The target is the protein component of ribonuclease P from Syntrophus aciditrophicus: MKKLTLKKSERIRKRRSYLQIYQHGKRSFTKHFTIVVSENDLDFPRLGMTVTKKIGNAVKRNRIKRLIREFFRLNKDRFKASQDIVIIAKGNTSSMKYADVCRELGVLLTKEPQNITQE

The starting binder is an antibody Fv: VH: EVQLVQSGAEVKKPGESLKISCKGSGYTYADDYIGWVRQMPGKGLEWMGDINPIRGWITYSEKFKVQVTISADKSISTAYLQWSSLKASDTAMYYCARDYDDDDDDVIDALGYWGQGTLVTVSS VL: DIVMTQTPLSLSVTPGQPASISCRSSQSSQFPFFDDFVHWYLQKPGQSPQLLIYKNSNRFSGVPDRFSGSGSGTDFTLKISRVEAEDVGVYYCSQDLDYPYTFGQGTKVEIK

HC and LC mark the antibody's heavy and light chains, each numbered sequentially; residues without a prefix belong to the target. All structures and changes in binding described here come from computation, not experiment.

The site is strongly basic. It centers on a loop, R11 to K14, flanked by helical segments carrying K8 and S9 on one side and R15 to Q23 on the other. In the starting design, the first running best, HC D31 and HC Y33 hydrogen-bond to this stretch, aspartates in CDR-H2 and CDR-H3 pair with its positive charges, and light-chain aromatics rest against R15, R16 and K53.

## Trial 1: CDR-H2, H3 and L3

With HC I54V, HC D99T and LC P100T, predicted affinity is lower. Originally, HC I54 grazes L42, HC D99 lies against K14 and forms a salt bridge with R16, and LC P100 has no stable contact. Threonine cannot keep that bridge, but the mutant has no reliable binding pose, and no single mutation can be blamed.

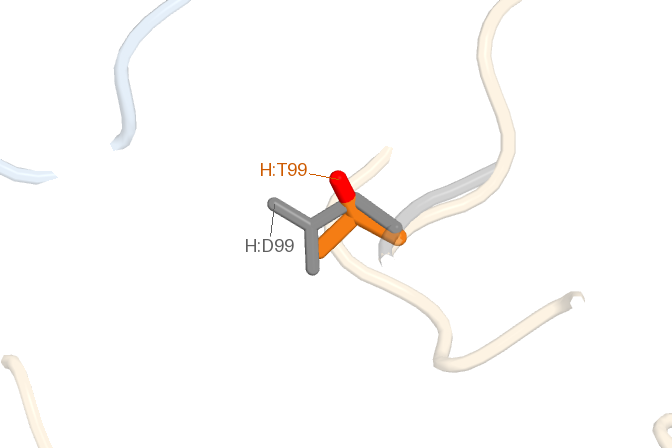
HC D99T, with the old binder laid onto the new pose, old side chain gray and new orange; target residues, blue in close-ups, are too distant to draw. Throughout, dashed lines are the polar contacts of just the one model drawn; a bond that most other predictions lack is treated as absent in the text.

## Trial 2: Three aspartates and a threonine

Combining HC T59Y, HC D104Y, HC D109Q and LC D96Y is expected to hurt. HC D104 starts out paired with R11, HC D109 and LC D96 skim the area around R15, and HC T59 has no regular partner. The new contacts are uncertain, but shedding so much negative charge plausibly reduces attraction to a basic site.

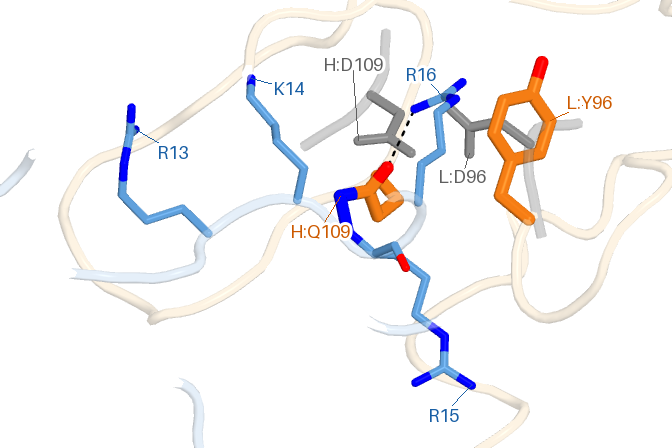
HC D109Q and LC D96Y with target R13, K14, R15 and R16.

## Trial 3: HC position 31

HC D31Q is computed to be unfavorable. The aspartate nestles against I12 and K14, hydrogen-bonds to S17 and the backbone of R13 and K14, and forms a salt bridge with R46. Glutamine is longer and neutral, so it probably cannot reproduce this compact network, although the mutant's placement is too uncertain to tell.

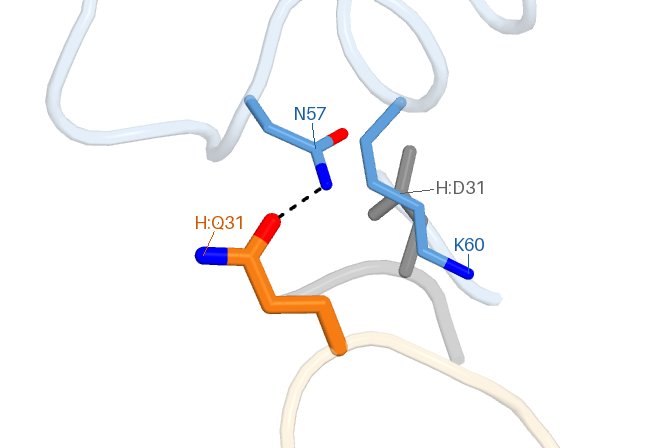
HC D31Q with target N57 and K60, the old binder laid onto the new pose.

## Trial 4: CDR-H1 and H3

The design carrying HC Y29S, HC D31W and HC I108D is expected to be a weaker binder. It gives up the ring that covers K8 and S9, puts a bulky indole into the HC D31 network, and alters a residue whose backbone bonds to K14. No dependable pose emerges. Given trial 3, losing HC D31 may be explanation enough.

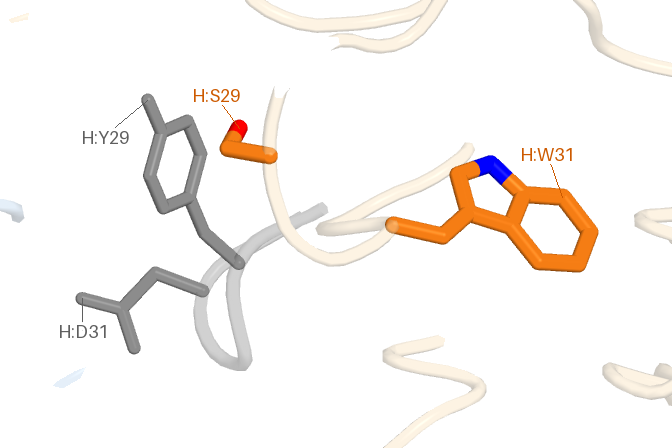
HC D31W and HC Y29S, the old binder laid onto the new pose, with no target residue in range.

## Trial 5: HC position 108

HC I108D alone leaves predicted affinity about the same. Both residues hydrogen-bond to K14 through their backbone, which may explain the tolerance. Nearby, HC D103 gains a salt bridge to K8 while HC D104 loses its bridge to R11. The mutation is not kept, but it suggests that the trouble in trial 4 lies in CDR-H1.

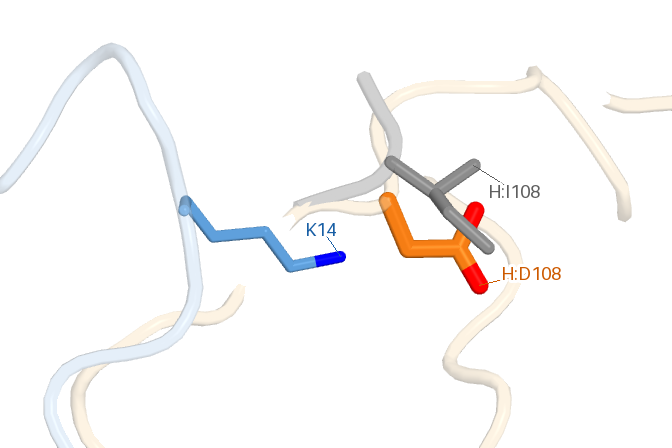
HC I108D with target K14.

## Trial 6: HC position 33

With HC Y33Q, the modelled interface deteriorates. Tyrosine lays its ring against K14 and R16 while hydrogen-bonding to the side chain and backbone of S17. Glutamine's contacts cannot be assigned, but it presumably lacks the flat surface and reach to do both jobs.

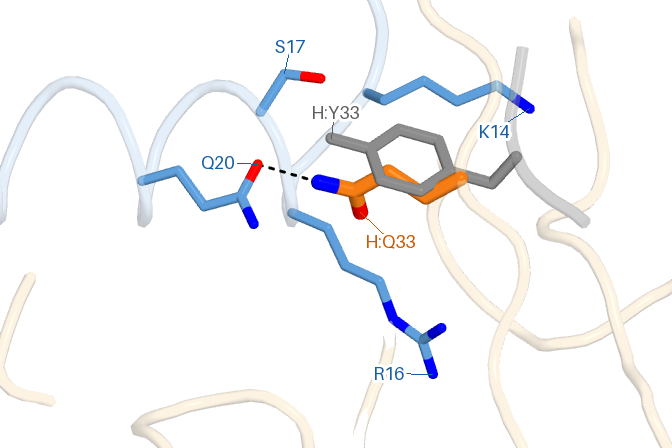
HC Y33Q with target K14, R16, S17 and Q20.

## Trial 7: LC position 37

LC F37W probably lowers predicted affinity. The phenylalanine rests against R15, a good partner for an aromatic face. A larger indole may fit less comfortably, but the mutant has no well-defined pose to confirm this.

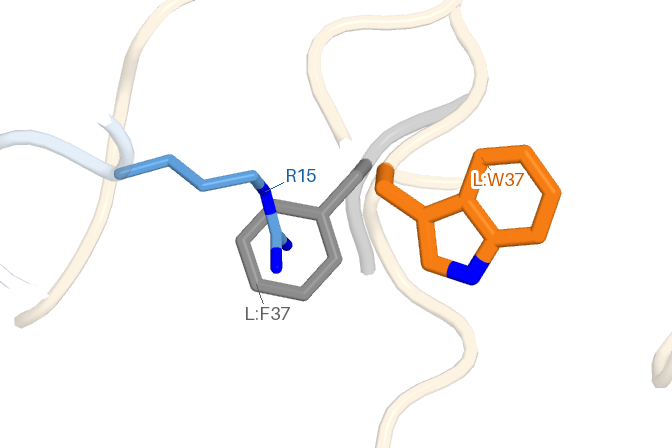
LC F37W with target R15, the old binder laid onto the new pose.

## Trial 8: HC positions 31, 33 and 103

Together, HC D31M, HC Y33K and HC D103W are computed to be unfavorable. The first two remove the side chains that bond to S17, and lysine brings positive charge to a position beside K14 and R16. HC D103 originally reaches R13 through its backbone. With the new geometry unresolved, trials 3 and 6 make CDR-H1 the likelier cause.

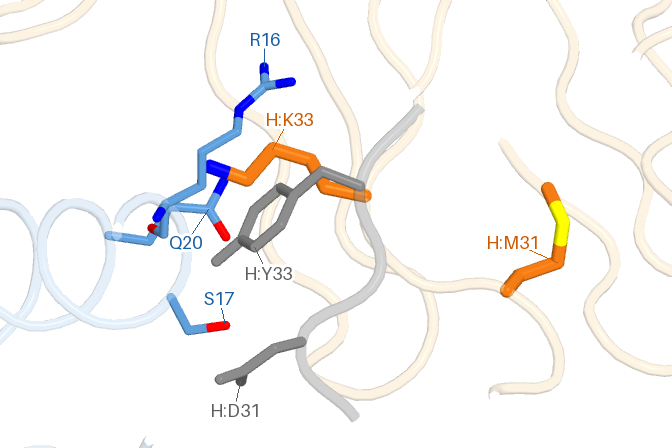
HC Y33K and HC D31M with target R16, S17 and Q20, the old binder laid onto the new pose.

## Trial 9: HC positions 57 and 107, LC position 98

Predicted affinity is lower with HC W57L, HC V107D and LC D98Y. In the running best, HC W57 covers S17 and Q20, HC V107 lies along R13 to R15, and LC D98 has no lasting contact. Lost nonpolar packing could be responsible, but the mutant cannot be placed reliably and the effects are not separated.

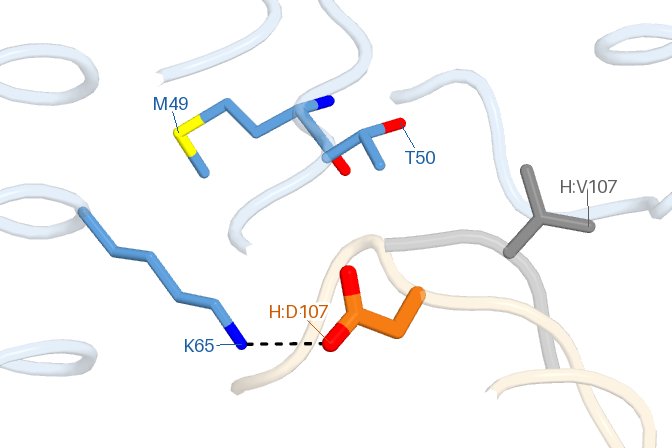
HC V107D with target M49, T50 and K65, the old binder laid onto the new pose.

## Trial 10: HC positions 31, 33 and 99

HC D31M, HC Y33N and HC D99W are expected to hurt as a set. All three original residues touch K14, and between them they supply polar contacts to S17, R16 and R46. The replacements settle into no clear arrangement. Disrupting HC D31 and HC Y33 is again a likely cause, and the starting design remains the running best.

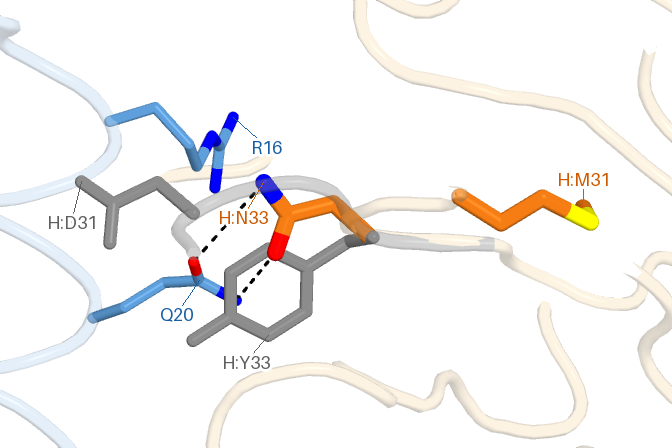
HC D31M and HC Y33N with target R16 and Q20, the old binder laid onto the new pose.

## Trial 11: Both CDR3 loops

The design carrying HC D104G, HC A110V, LC P100T and LC Y101L is expected to be a far stronger binder, and it becomes the running best. HC position 104 trades its salt bridge with R11 for backbone hydrogen bonds to R11 and R13. HC D105 now pairs with R11, and HC D102 with R13. Glycine's flexibility may let the loop settle closer and present its other aspartates better.

The credit still belongs to the whole set. HC position 110 and LC position 100 lack stable target contacts before and after, but could influence loop shape. There are losses too: LC L101 only grazes R16 where the tyrosine lies against it, LC F33 and LC F37 ease away from K53 and R15, and HC I108 drops its bond to K14.

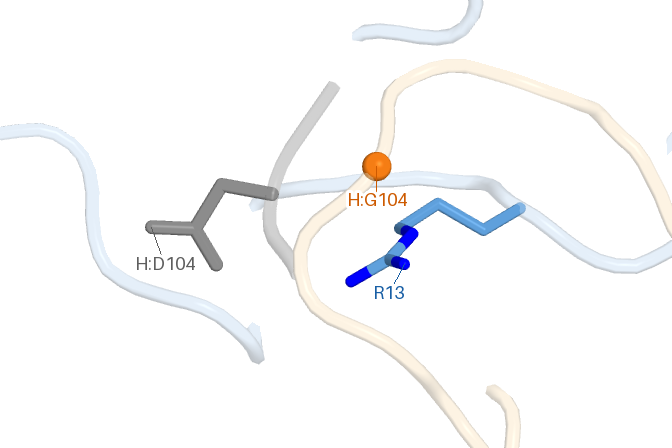
HC D104G with target R13, the old binder laid onto the new pose.

## Trial 12: Three aromatic residues

With HC Y29S, LC F37Q and LC Y99F, the modelled interface deteriorates. The serine loses tyrosine's contact with K8 and S9, and nearby HC D31 loses hydrogen bonds to R13 and S17. LC position 37 only brushes R15 either way, while LC F99 keeps L19 and adds R15. The contacts point toward HC Y29S, though it is not tested alone.

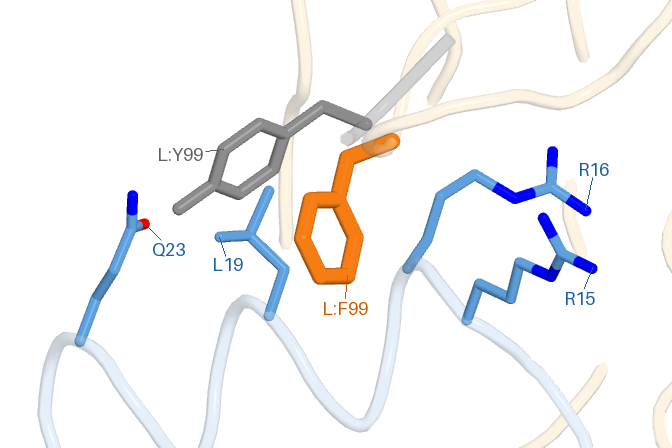
LC Y99F with target R15, R16, L19 and Q23.

## Trial 13: HC position 100

HC Y100D is computed to be unfavorable, though with some doubt. Its backbone hydrogen bond to K14 survives. HC D101 gains a salt bridge to K8, while HC D102 loses its bridge to R13. This exchange does not clearly explain the result, but extra negative charge is evidently no guarantee of improvement.

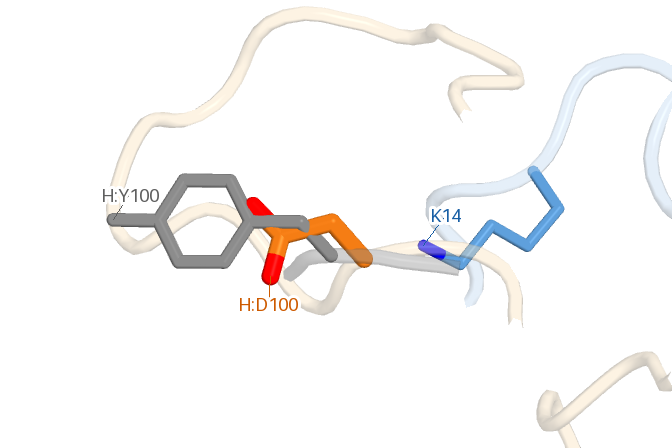
HC Y100D with target K14.

## Trial 14: HC position 101

HC D101T is expected to help slightly and is carried forward. The aspartate touches K8 and forms a salt bridge with R13; threonine stays against R13 and hydrogen-bonds to K14. The backbones of HC D106 and HC I108 gain bonds to R13 and K14, respectively, although some contact with R15 is lost. A small neutral residue may ease repulsion within this very acidic loop.

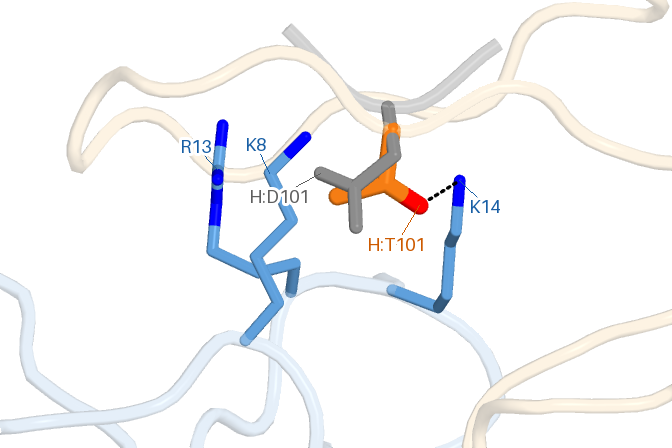
HC D101T with target K8, R13 and K14.

## Trial 15: CDR-H3 and L3

Combining HC D99T, the reversion HC T101D, HC L111F and LC L97I is computed to be roughly neutral, so the running best stays. HC T99 keeps touching K14 but loses the aspartate's salt bridges to K14 and R16, while the restored HC D101 pairs with R13 and K14. LC I97 turns a glancing contact with R15 into a backbone hydrogen bond, and HC position 111 remains without a stable partner. Gains and losses may cancel.

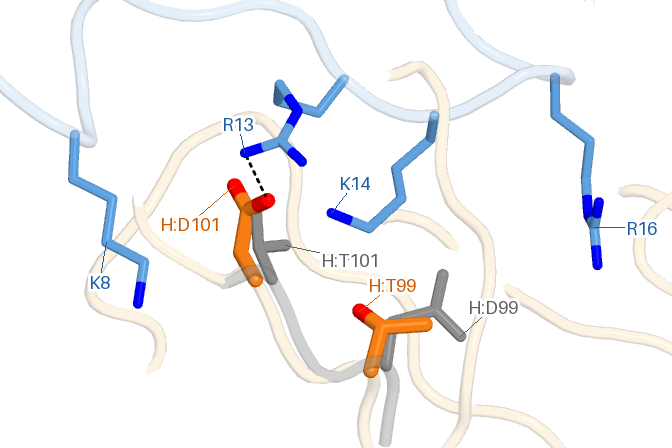
HC T101D and HC D99T with target K8, R13, K14 and R16.

## Trial 16: LC position 34

With LC F34W, predicted affinity is lower. Phenylalanine sits against R15 and Y18, with its backbone bonded to K53. Tryptophan extends the packing to L19 and T50 but loses that bond, while HC V107 and HC D109 lose packing along K14 to R16. The larger ring may gain its extra surface at the expense of CDR-H3's fit.

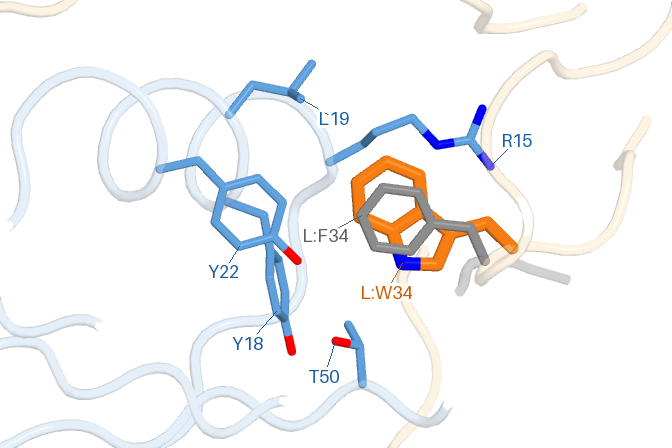
LC F34W with target R15, Y18, L19, Y22 and T50.

## Trial 17: LC position 30

LC Q30K is expected to make little difference and is not kept. Neither glutamine nor lysine engages the target consistently, which may be why a positive charge is tolerated here. Some heavy-chain contacts shift, with no evident net effect.

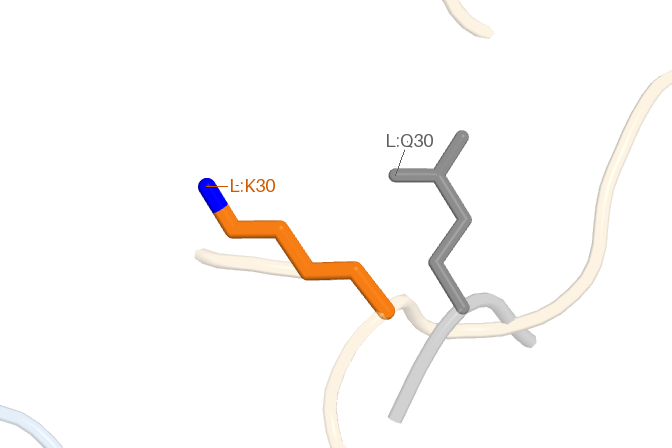
LC Q30K, with no target residue near enough to draw.

## Trial 18: CDR-H3 and L1

With HC D99T, HC L111F and LC Q30K, predicted affinity is slightly higher, and all three are kept. HC T99 again retains contact with K14 while giving up the salt bridges. This time HC F111 reaches R16, which the leucine does not, and an aromatic ring suits arginine's flat, charged end. LC K30 has no stable contact, but neighboring LC F31 now lies against L19 and Y22. HC Y100 and HC V107 lose some hold on the target loop. Trials 15 and 17 include these mutations without a gain, so the benefit seems to depend on the combination.

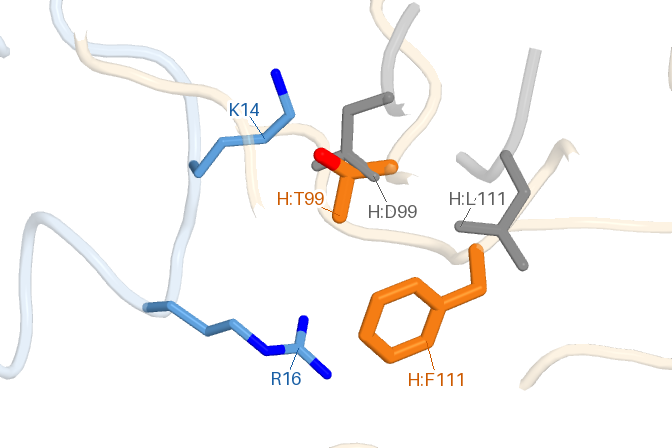
HC D99T and HC L111F with target K14 and R16.

## What the predictions favor

The best design overall comes from trial 18: VH: EVQLVQSGAEVKKPGESLKISCKGSGYTYADDYIGWVRQMPGKGLEWMGDINPIRGWITYSEKFKVQVTISADKSISTAYLQWSSLKASDTAMYYCARTYTDDGDDVIDVFGYWGQGTLVTVSS VL: DIVMTQTPLSLSVTPGQPASISCRSSQSSKFPFFDDFVHWYLQKPGQSPQLLIYKNSNRFSGVPDRFSGSGSGTDFTLKISRVEAEDVGVYYCSQDLDYTLTFGQGTKVEIK

It carries HC D99T, HC D101T, HC D104G, HC A110V, HC L111F, LC Q30K, LC P100T and LC Y101L. It is expected to be a far stronger binder than the start, with moderate confidence in its modelled interface.

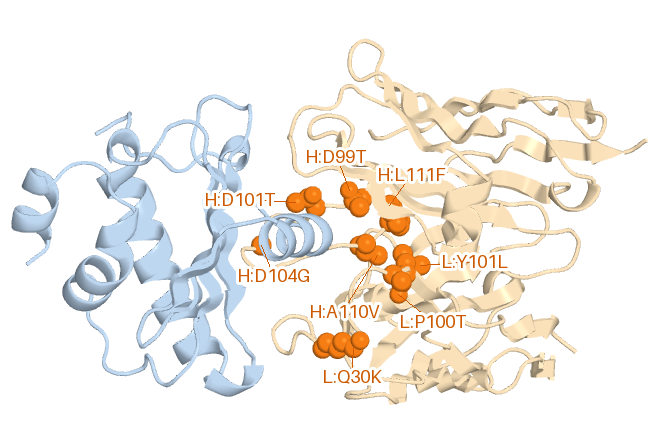
The final complex, with the target pale blue, the binder pale orange and side chains that differ from the start as orange spheres.

The predictions favor keeping a short carboxylate at HC D31 and a hydrogen-bonding aromatic at HC Y33, which together grip R13 to S17. Around them, HC Y29 covers K8 and S9, and HC W57 covers S17, Q20 and I21. Every trial that replaces one of these four fares worse, although only HC D31 and HC Y33 are tested alone.

In CDR-H3, the placement of charge appears to matter more than its amount. The favored loop has glycine at HC position 104 and threonines at HC positions 99 and 101, while HC D102, HC D103, HC D105 and HC D106 pair with R13, K8, R11 and K65, respectively. R16 is surrounded by the acids HC D50, HC D109 and LC D96 and the rings of HC Y33 and HC F111.

On the light chain, the predictions favor phenylalanines against R15, Y18, L19 and Y22. They argue against tryptophan at LC position 34 and probably LC position 37, against stripping several aspartates at once, and most consistently against disturbing the CDR-H1 hydrogen-bond network.